# Editing a two-helix minibinder against a Pseudodesulfovibrio cupin

The target was a cupin from Pseudodesulfovibrio, or possibly one domain of it.

Target sequence: MDDLFTHFSSGIIAQGNSIKDAKNLSWNPHPSNAGVSLKHLVTGSETDGRFSVHLVKLDAGAEIGEHVHENHWELHEVAGGDGVCLLEMGITSYGPGDINVLPENIKHYIKAGENGLLLMAKFIPALL

Starting binder, 64 residues: QYSRAQLRKLIKYARDLIPDFRRKLRQLEASGDNSSSSRKARKSLRRMIRRVRRNLRRYRRELR

Structure prediction before any mutation:
Amino acid sequence: MDDLFTHFSSGIIAQGNSIKDAKNLSWNPHPSNAGVSLKHLVTGSETDGRFSVHLVKLDAGAEIGEHVHENHWELHEVAGGDGVCLLEMGITSYGPGDINVLPENIKHYIKAGENGLLLMAKFIPALL
Amino acid sequence: QYSRAQLRKLIKYARDLIPDFRRKLRQLEASGDNSSSSRKARKSLRRMIRRVRRNLRRYRRELR
Repeated sequence: MDDLFTHFSSGIIAQGNSIKDAKNLSWNPHPSNAGVSLKHLVTGSETDGRFSVHLVKLDAGAEIGEHVHENHWELHEVAGGDGVCLLEMGITSYGPGDINVLPENIKHYIKAGENGLLLMAKFIPALL
Repeated sequence: QYSRAQLRKLIKYARDLIPDFRRKLRQLEASGDNSSSSRKARKSLRRMIRRVRRNLRRYRRELR
């Protein structure tokens, strides 16, 4: 059975009468976190800065170091794999179907488990 | 309120994170790198270790 992350990485992104095919969008290595790649599905230029949507792929054991996106709410929807998110107030486990809501200015650290970690990440307002 | 299964999972992750963070901290300390970015990384690692240890103690208490 095909996984949903694979479908999102090659599906159609529609806005009004215009259509974009996600399979034609690039995977971009994270500039500072080895084993982390992003596909930018919806950018701020397309939403008048209102939000952005990204696929995030972490290889097994890869991590996104402690960071904060100031003035952005962040939503993580786990599409596959396993992992953990370390927050100031506690630890949240990530598994398929889990959702983590990150209010603005919350520092977080993410580490993929043995199966890697596949997320859809949304930013309000847009990150890019 | 975490279930017992959720607590066991969180305990496992917390237990695994501590030695990884300590290893990274030791590597930075041994490097002799005194740059601003190295100092921030060391401070962040120390803070994360404290935070994970505190949560591990809490989760273990809740599991009883």

The target's site consisted of strands and adjoining loops, where Val84, Leu86, Ile91 and Tyr109 lay among charged residues, including Glu63, Glu66, Glu88 and Lys111. All structures and outcomes here came from computation, and none was measured by experiment. Each design made one edit to the parent sequence, meaning the best sequence up to that point.

## 1. M48R

With M48R, in the binder's second helix, binding was expected to decrease relative to the parent sequence. Met48 had rested against the target's Glu66, Leu86 and Tyr109. Arginine added a salt bridge to Glu66 but lost Tyr109, suggesting that a charge pair could not replace methionine's nonpolar fit.

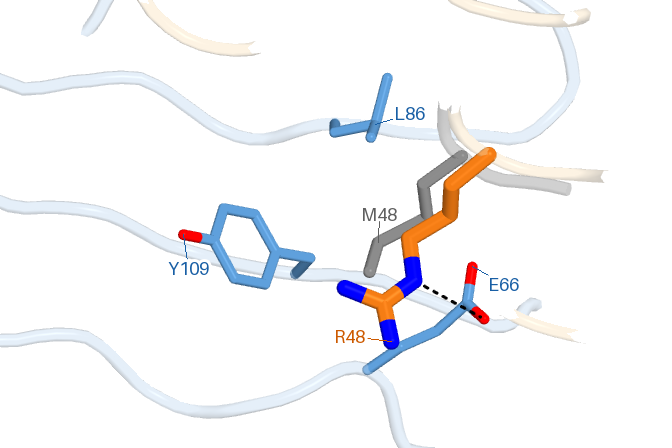
M48R beside the target's Glu66, Leu86 and Tyr109, with the old side chain gray, the new one orange and target residues blue. These views use one predicted model apiece and draw its polar contacts as dashes; the discussion ignores those that don't recur across predictions.

## 2. K24H

The computed outcome of K24H, in the first helix, was negative for binding. Lys24 had formed a salt bridge with the target's Glu63, despite lying near the like-charged Lys111. Histidine, shorter and mostly neutral, held no lasting contact, so the lost bridge was the likely cost.

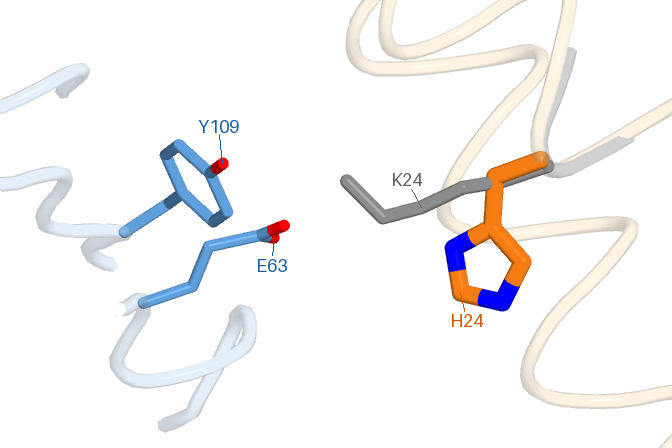
K24H with the target's Glu63 and Tyr109.

## 3. F21W

Taken on its own, F21W in the first helix was predicted to disfavor binding. Tryptophan kept phenylalanine's contacts with the target's Leu86 and Tyr109 and added a hydrogen bond to Tyr109. These contacts did not explain the decline, though the larger ring may have fitted less comfortably.

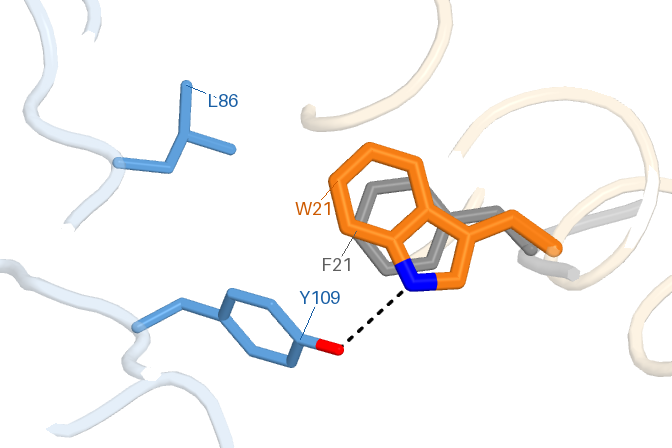
F21W with the target's Leu86 and Tyr109.

## 4. R51L

Once R51L was made in the second helix, binding was expected to increase. Arg51 had formed a salt bridge with the target's Glu66 and lain against Leu86, Leu87 and Glu88. Leucine gave up the bridge and only grazed that stretch and Gly90.

Elsewhere, however, the binder's Leu17 gained contact with the target's Leu86, and the binder's Asn55 with Ile91. Removing the long arginine may have let the helices settle more closely. R51L was carried forward.

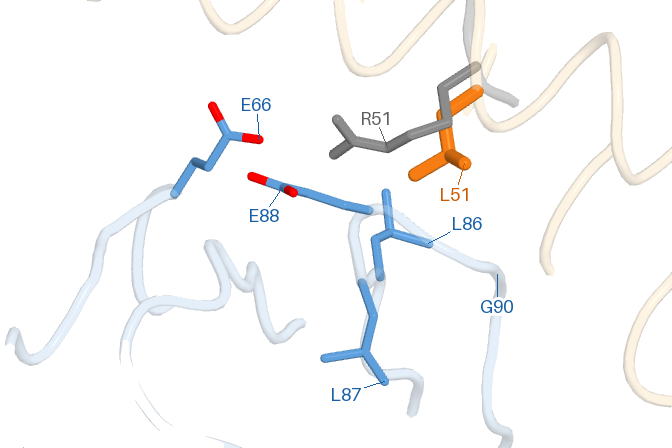
R51L with the target's Glu66, Leu86, Leu87, Glu88 and Gly90.

## 5. L17Q

Against the new parent sequence, L17Q in the first helix was computed to be strongly negative for binding. Leu17 had touched the target's Leu86, but with glutamine the binder could not be placed reliably. A polar amide was probably a poor match for this nonpolar surface.

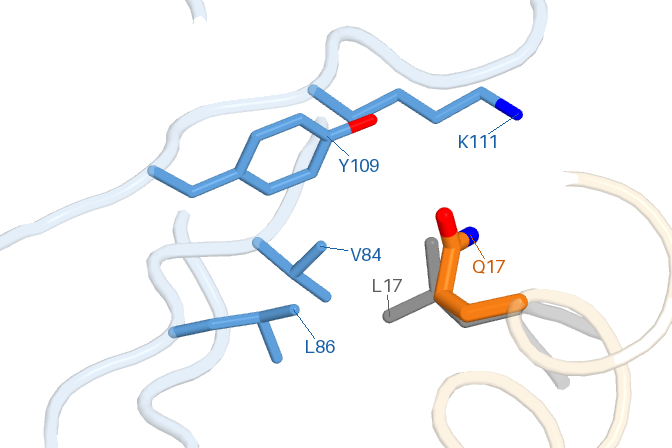
L17Q with the target's Val84, Leu86, Tyr109 and Lys111.

## 6. L51E

By itself, L51E appeared to disfavor binding in the prediction. Where leucine had brushed the surface, glutamate pressed against the target's Glu88 and brought a negative charge near Glu66. Repulsion was a plausible cause, although arginine had also trailed leucine, so this position seemed better left uncharged.

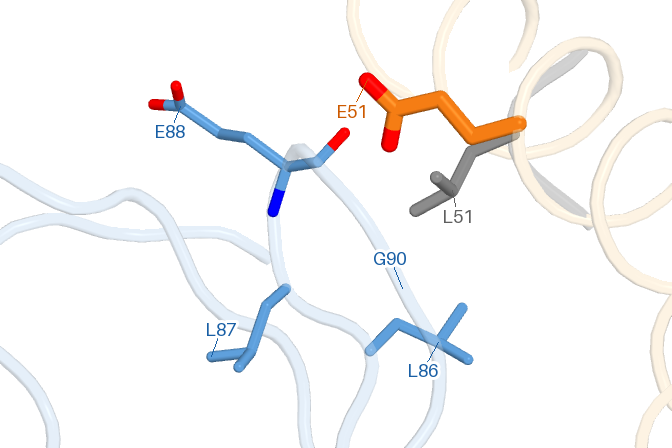
L51E with the target's Leu86, Leu87, Glu88 and Gly90.

## 7. F21G

With F21G, binding was expected to fall far below that of the parent sequence. The ring that had covered the target's Leu86 and Tyr109 was gone, and no trustworthy arrangement of the complex emerged. Glycine also tends to destabilize helices. Together with F21W, this suggested that phenylalanine was about the size the site could use.

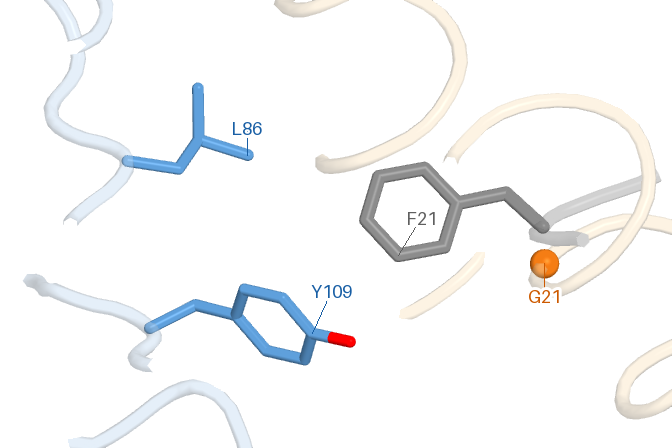
F21G with the target's Leu86 and Tyr109.

## 8. L10E

The computed effect of L10E, in the first helix, was negative for binding. Leu10 had lain along the target's Ile91, Thr92 and Ser93. Glutamate hydrogen-bonded to the backbone and side chain of Ser93 but left Ile91, and the binder's Tyr59 lost its packing there too. The new bonds, even with an added contact from the binder's Leu17 to the target's Val84, apparently did not compensate.

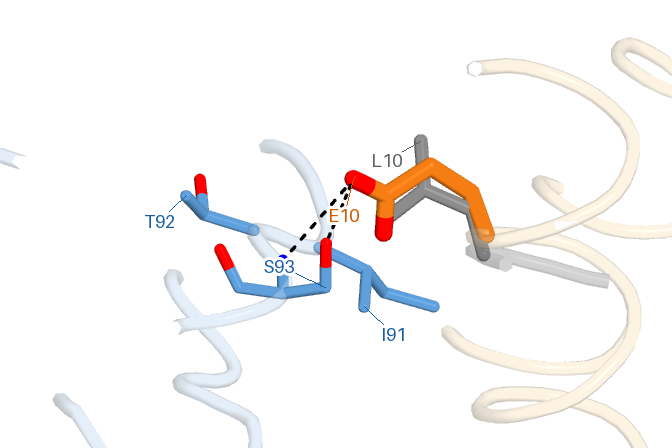
L10E with the target's Ile91, Thr92 and Ser93.

## 9. L10Y

Taken alone, L10Y was predicted to disfavor binding. Of leucine's target partners, tyrosine kept only Ser93. The binder's Leu51 gained contact with the target's Leu86, but binder residues Leu17 and Asn55 lost their packing, and Tyr13 lost a hydrogen bond to the target's Gly83 backbone. The bulky ring may have shifted the interface.

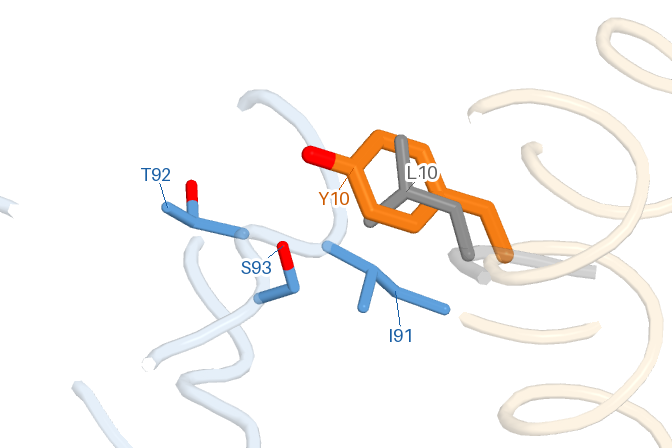
L10Y with the target's Ile91, Thr92 and Ser93.

## 10. Y2F

With Y2F, in the binder's opening loop, binding was expected to stay about level. Either ring only skimmed the target's Ile91, so the hydroxyl seemed to contribute little. The parent sequence kept Tyr2.

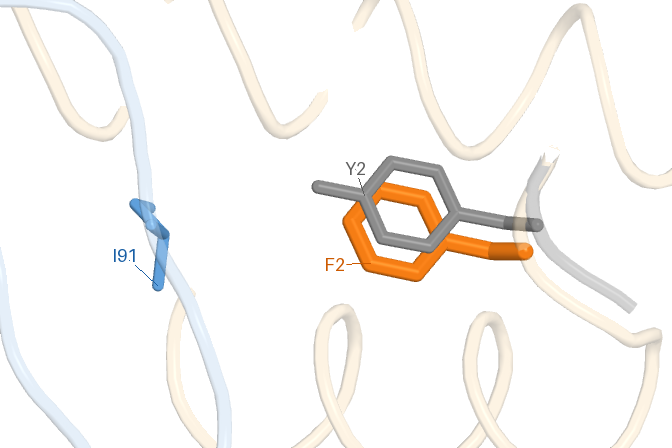
Y2F with the target's Ile91.

## 11. K9N

The computed outcome of K9N, in the first helix, was essentially flat for binding. Lys9 had leaned on the target's Ser93, which the shorter asparagine scarcely reached. That contact appeared to matter little, and the edit was not kept.

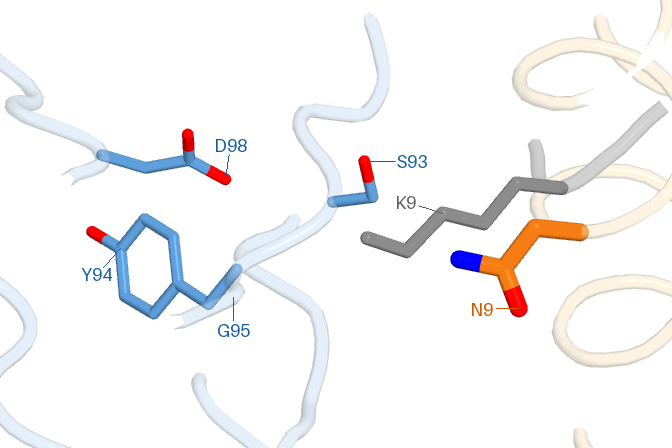
K9N with the target's Ser93, Tyr94, Gly95 and Asp98.

## 12. N55H

On its own, N55H in the second helix was predicted to favor binding. Asn55 had simply rested on the target's Ile91. Histidine lay against Met89, Gly90 and Ile91 and hydrogen-bonded to the backbone of Leu87, Glu88 and Gly90. Its ring offers both a flat face and polar nitrogens, which probably suited this bend in the target's chain.

Nearby, the binder's Leu51 gained packing with the target's Leu86, Arg54 a salt bridge with Glu88, and Arg58 a hydrogen bond to the Met89 backbone. On the binder's other helix, Leu10 left the target's Ser93, and Tyr13 lost its hydrogen bonds to Asp82 and Gly83. N55H joined R51L in the parent sequence.

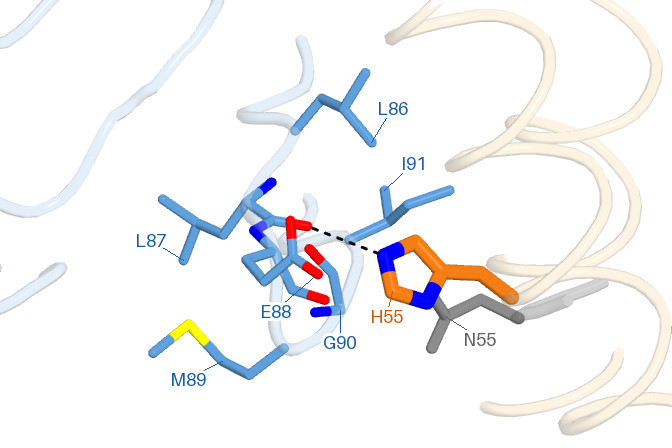
N55H with the target's residues from Leu86 through Ile91.

## 13. R47F

Once R47F was introduced in the second helix, binding was expected to decrease. Arg47 had formed salt bridges with the target's Glu66 and Glu88, though close to Lys107. Phenylalanine merely touched Glu66, and the binder's Arg54 also lost its bridge to Glu88. These acidic loops seemed to need a positive partner here.

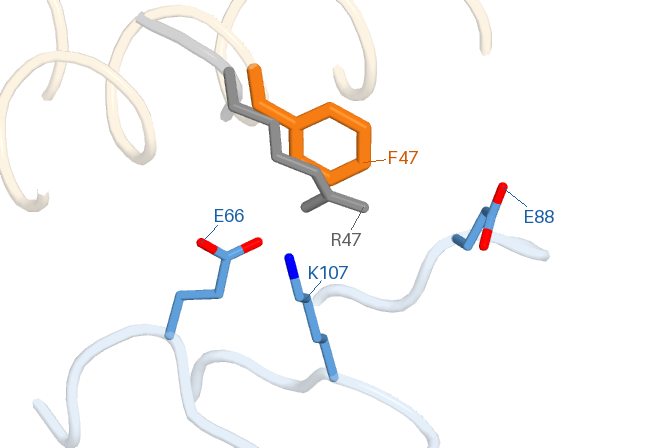
R47F with the target's Glu66, Glu88 and Lys107.

## 14. Y13I

Compared with the parent sequence, Y13I in the first helix was computed to be positive for binding. Tyr13 had contacted the target's Val84 and Ser93, whereas isoleucine met only Val84, so the contacts alone did not explain the gain. With tyrosine's hydrogen bonds already gone after N55H, a compact nonpolar side chain may have fitted better. Y13I was carried forward.

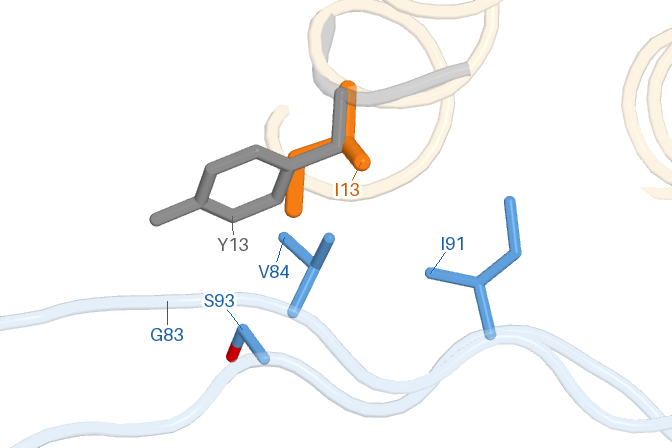
Y13I with the target's Gly83, Val84, Ile91 and Ser93.

## 15. Q1G

With Q1G, at the binder's amino terminus, binding was expected to remain about the same. Neither residue made a persistent contact with the target, and the parent sequence kept Gln1.

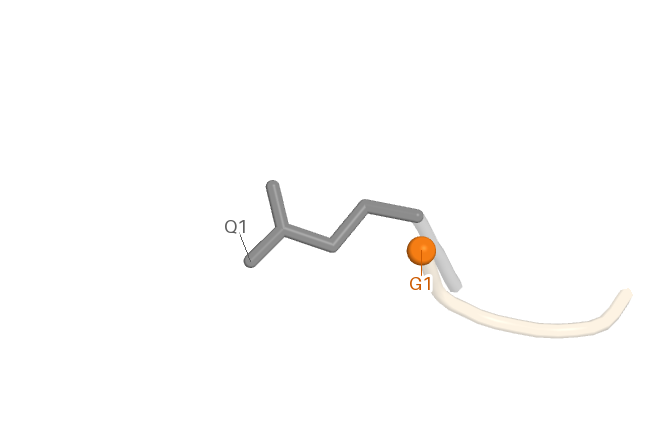
Q1G, with no target residue near enough to draw.

## 16. L10F

Once L10F was considered, predicted binding decreased relative to the parent sequence. Phenylalanine sat on the target's Thr92, where leucine had sat on Ile91. The binder's Lys9 gained a hydrogen bond to the target's Ser93, and its Ile13 reached Ile91, but this apparently fell short. Every replacement tried for Leu10 had lost its contact with Ile91, pointing to that contact as the reason leucine was preferred.

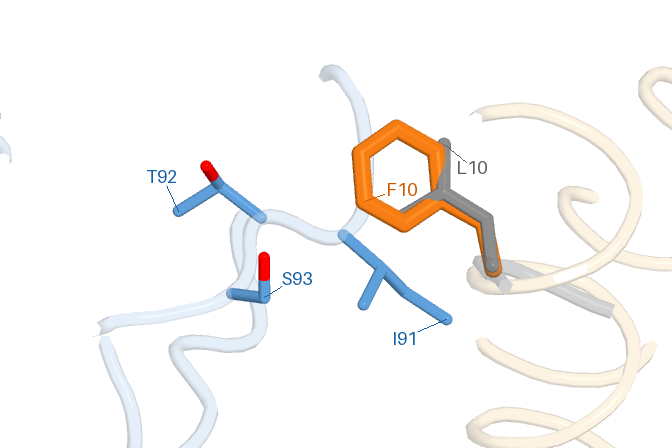
L10F with the target's Ile91, Thr92 and Ser93.

## What this target wanted from a binder

The best design combined R51L, N55H and Y13I. It was predicted to bind far better than the starting binder, with a confidently modelled interface.

Final sequence: QYSRAQLRKLIKIARDLIPDFRRKLRQLEASGDNSSSSRKARKSLRRMIRLVRRHLRRYRRELR

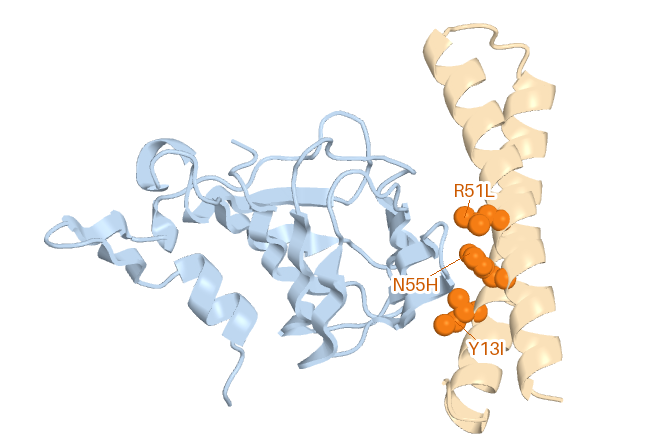
The final complex, with the target pale blue, the binder pale orange and the side chains changed by Y13I, R51L and N55H as orange spheres.

The predictions favored a nonpolar center of well-sized side chains. The binder's Phe21 and Met48 covered the target's Leu86 and Tyr109, its Leu51 and Val52 also met Leu86, and its Leu10 and Ile13 met Ile91 and Val84, respectively. Leucine was strongly preferred to glutamine at binder position 17, although it showed no steady target contact in the final model.

Around this center, the predictions favored positive residues that reached the target's acids: the binder's Lys24 for Glu63 and Arg47 for Glu66 and Glu88. They also favored histidine at binder position 55, bonded to the target's backbone. The binder's Arg54, Arg58 and Tyr59 added polar contacts nearby but were never edited, so their individual worth remained unknown.

The changes to avoid, by these predictions, were a charge at binder position 51, arginine at 48, an acid or aromatic ring at 10, and enlarging or removing the ring at 21. An added hydrogen bond or salt bridge did not pay when it came at the cost of nonpolar packing at 10 or 48, while the edits tried at 1, 2 and 9 made little difference.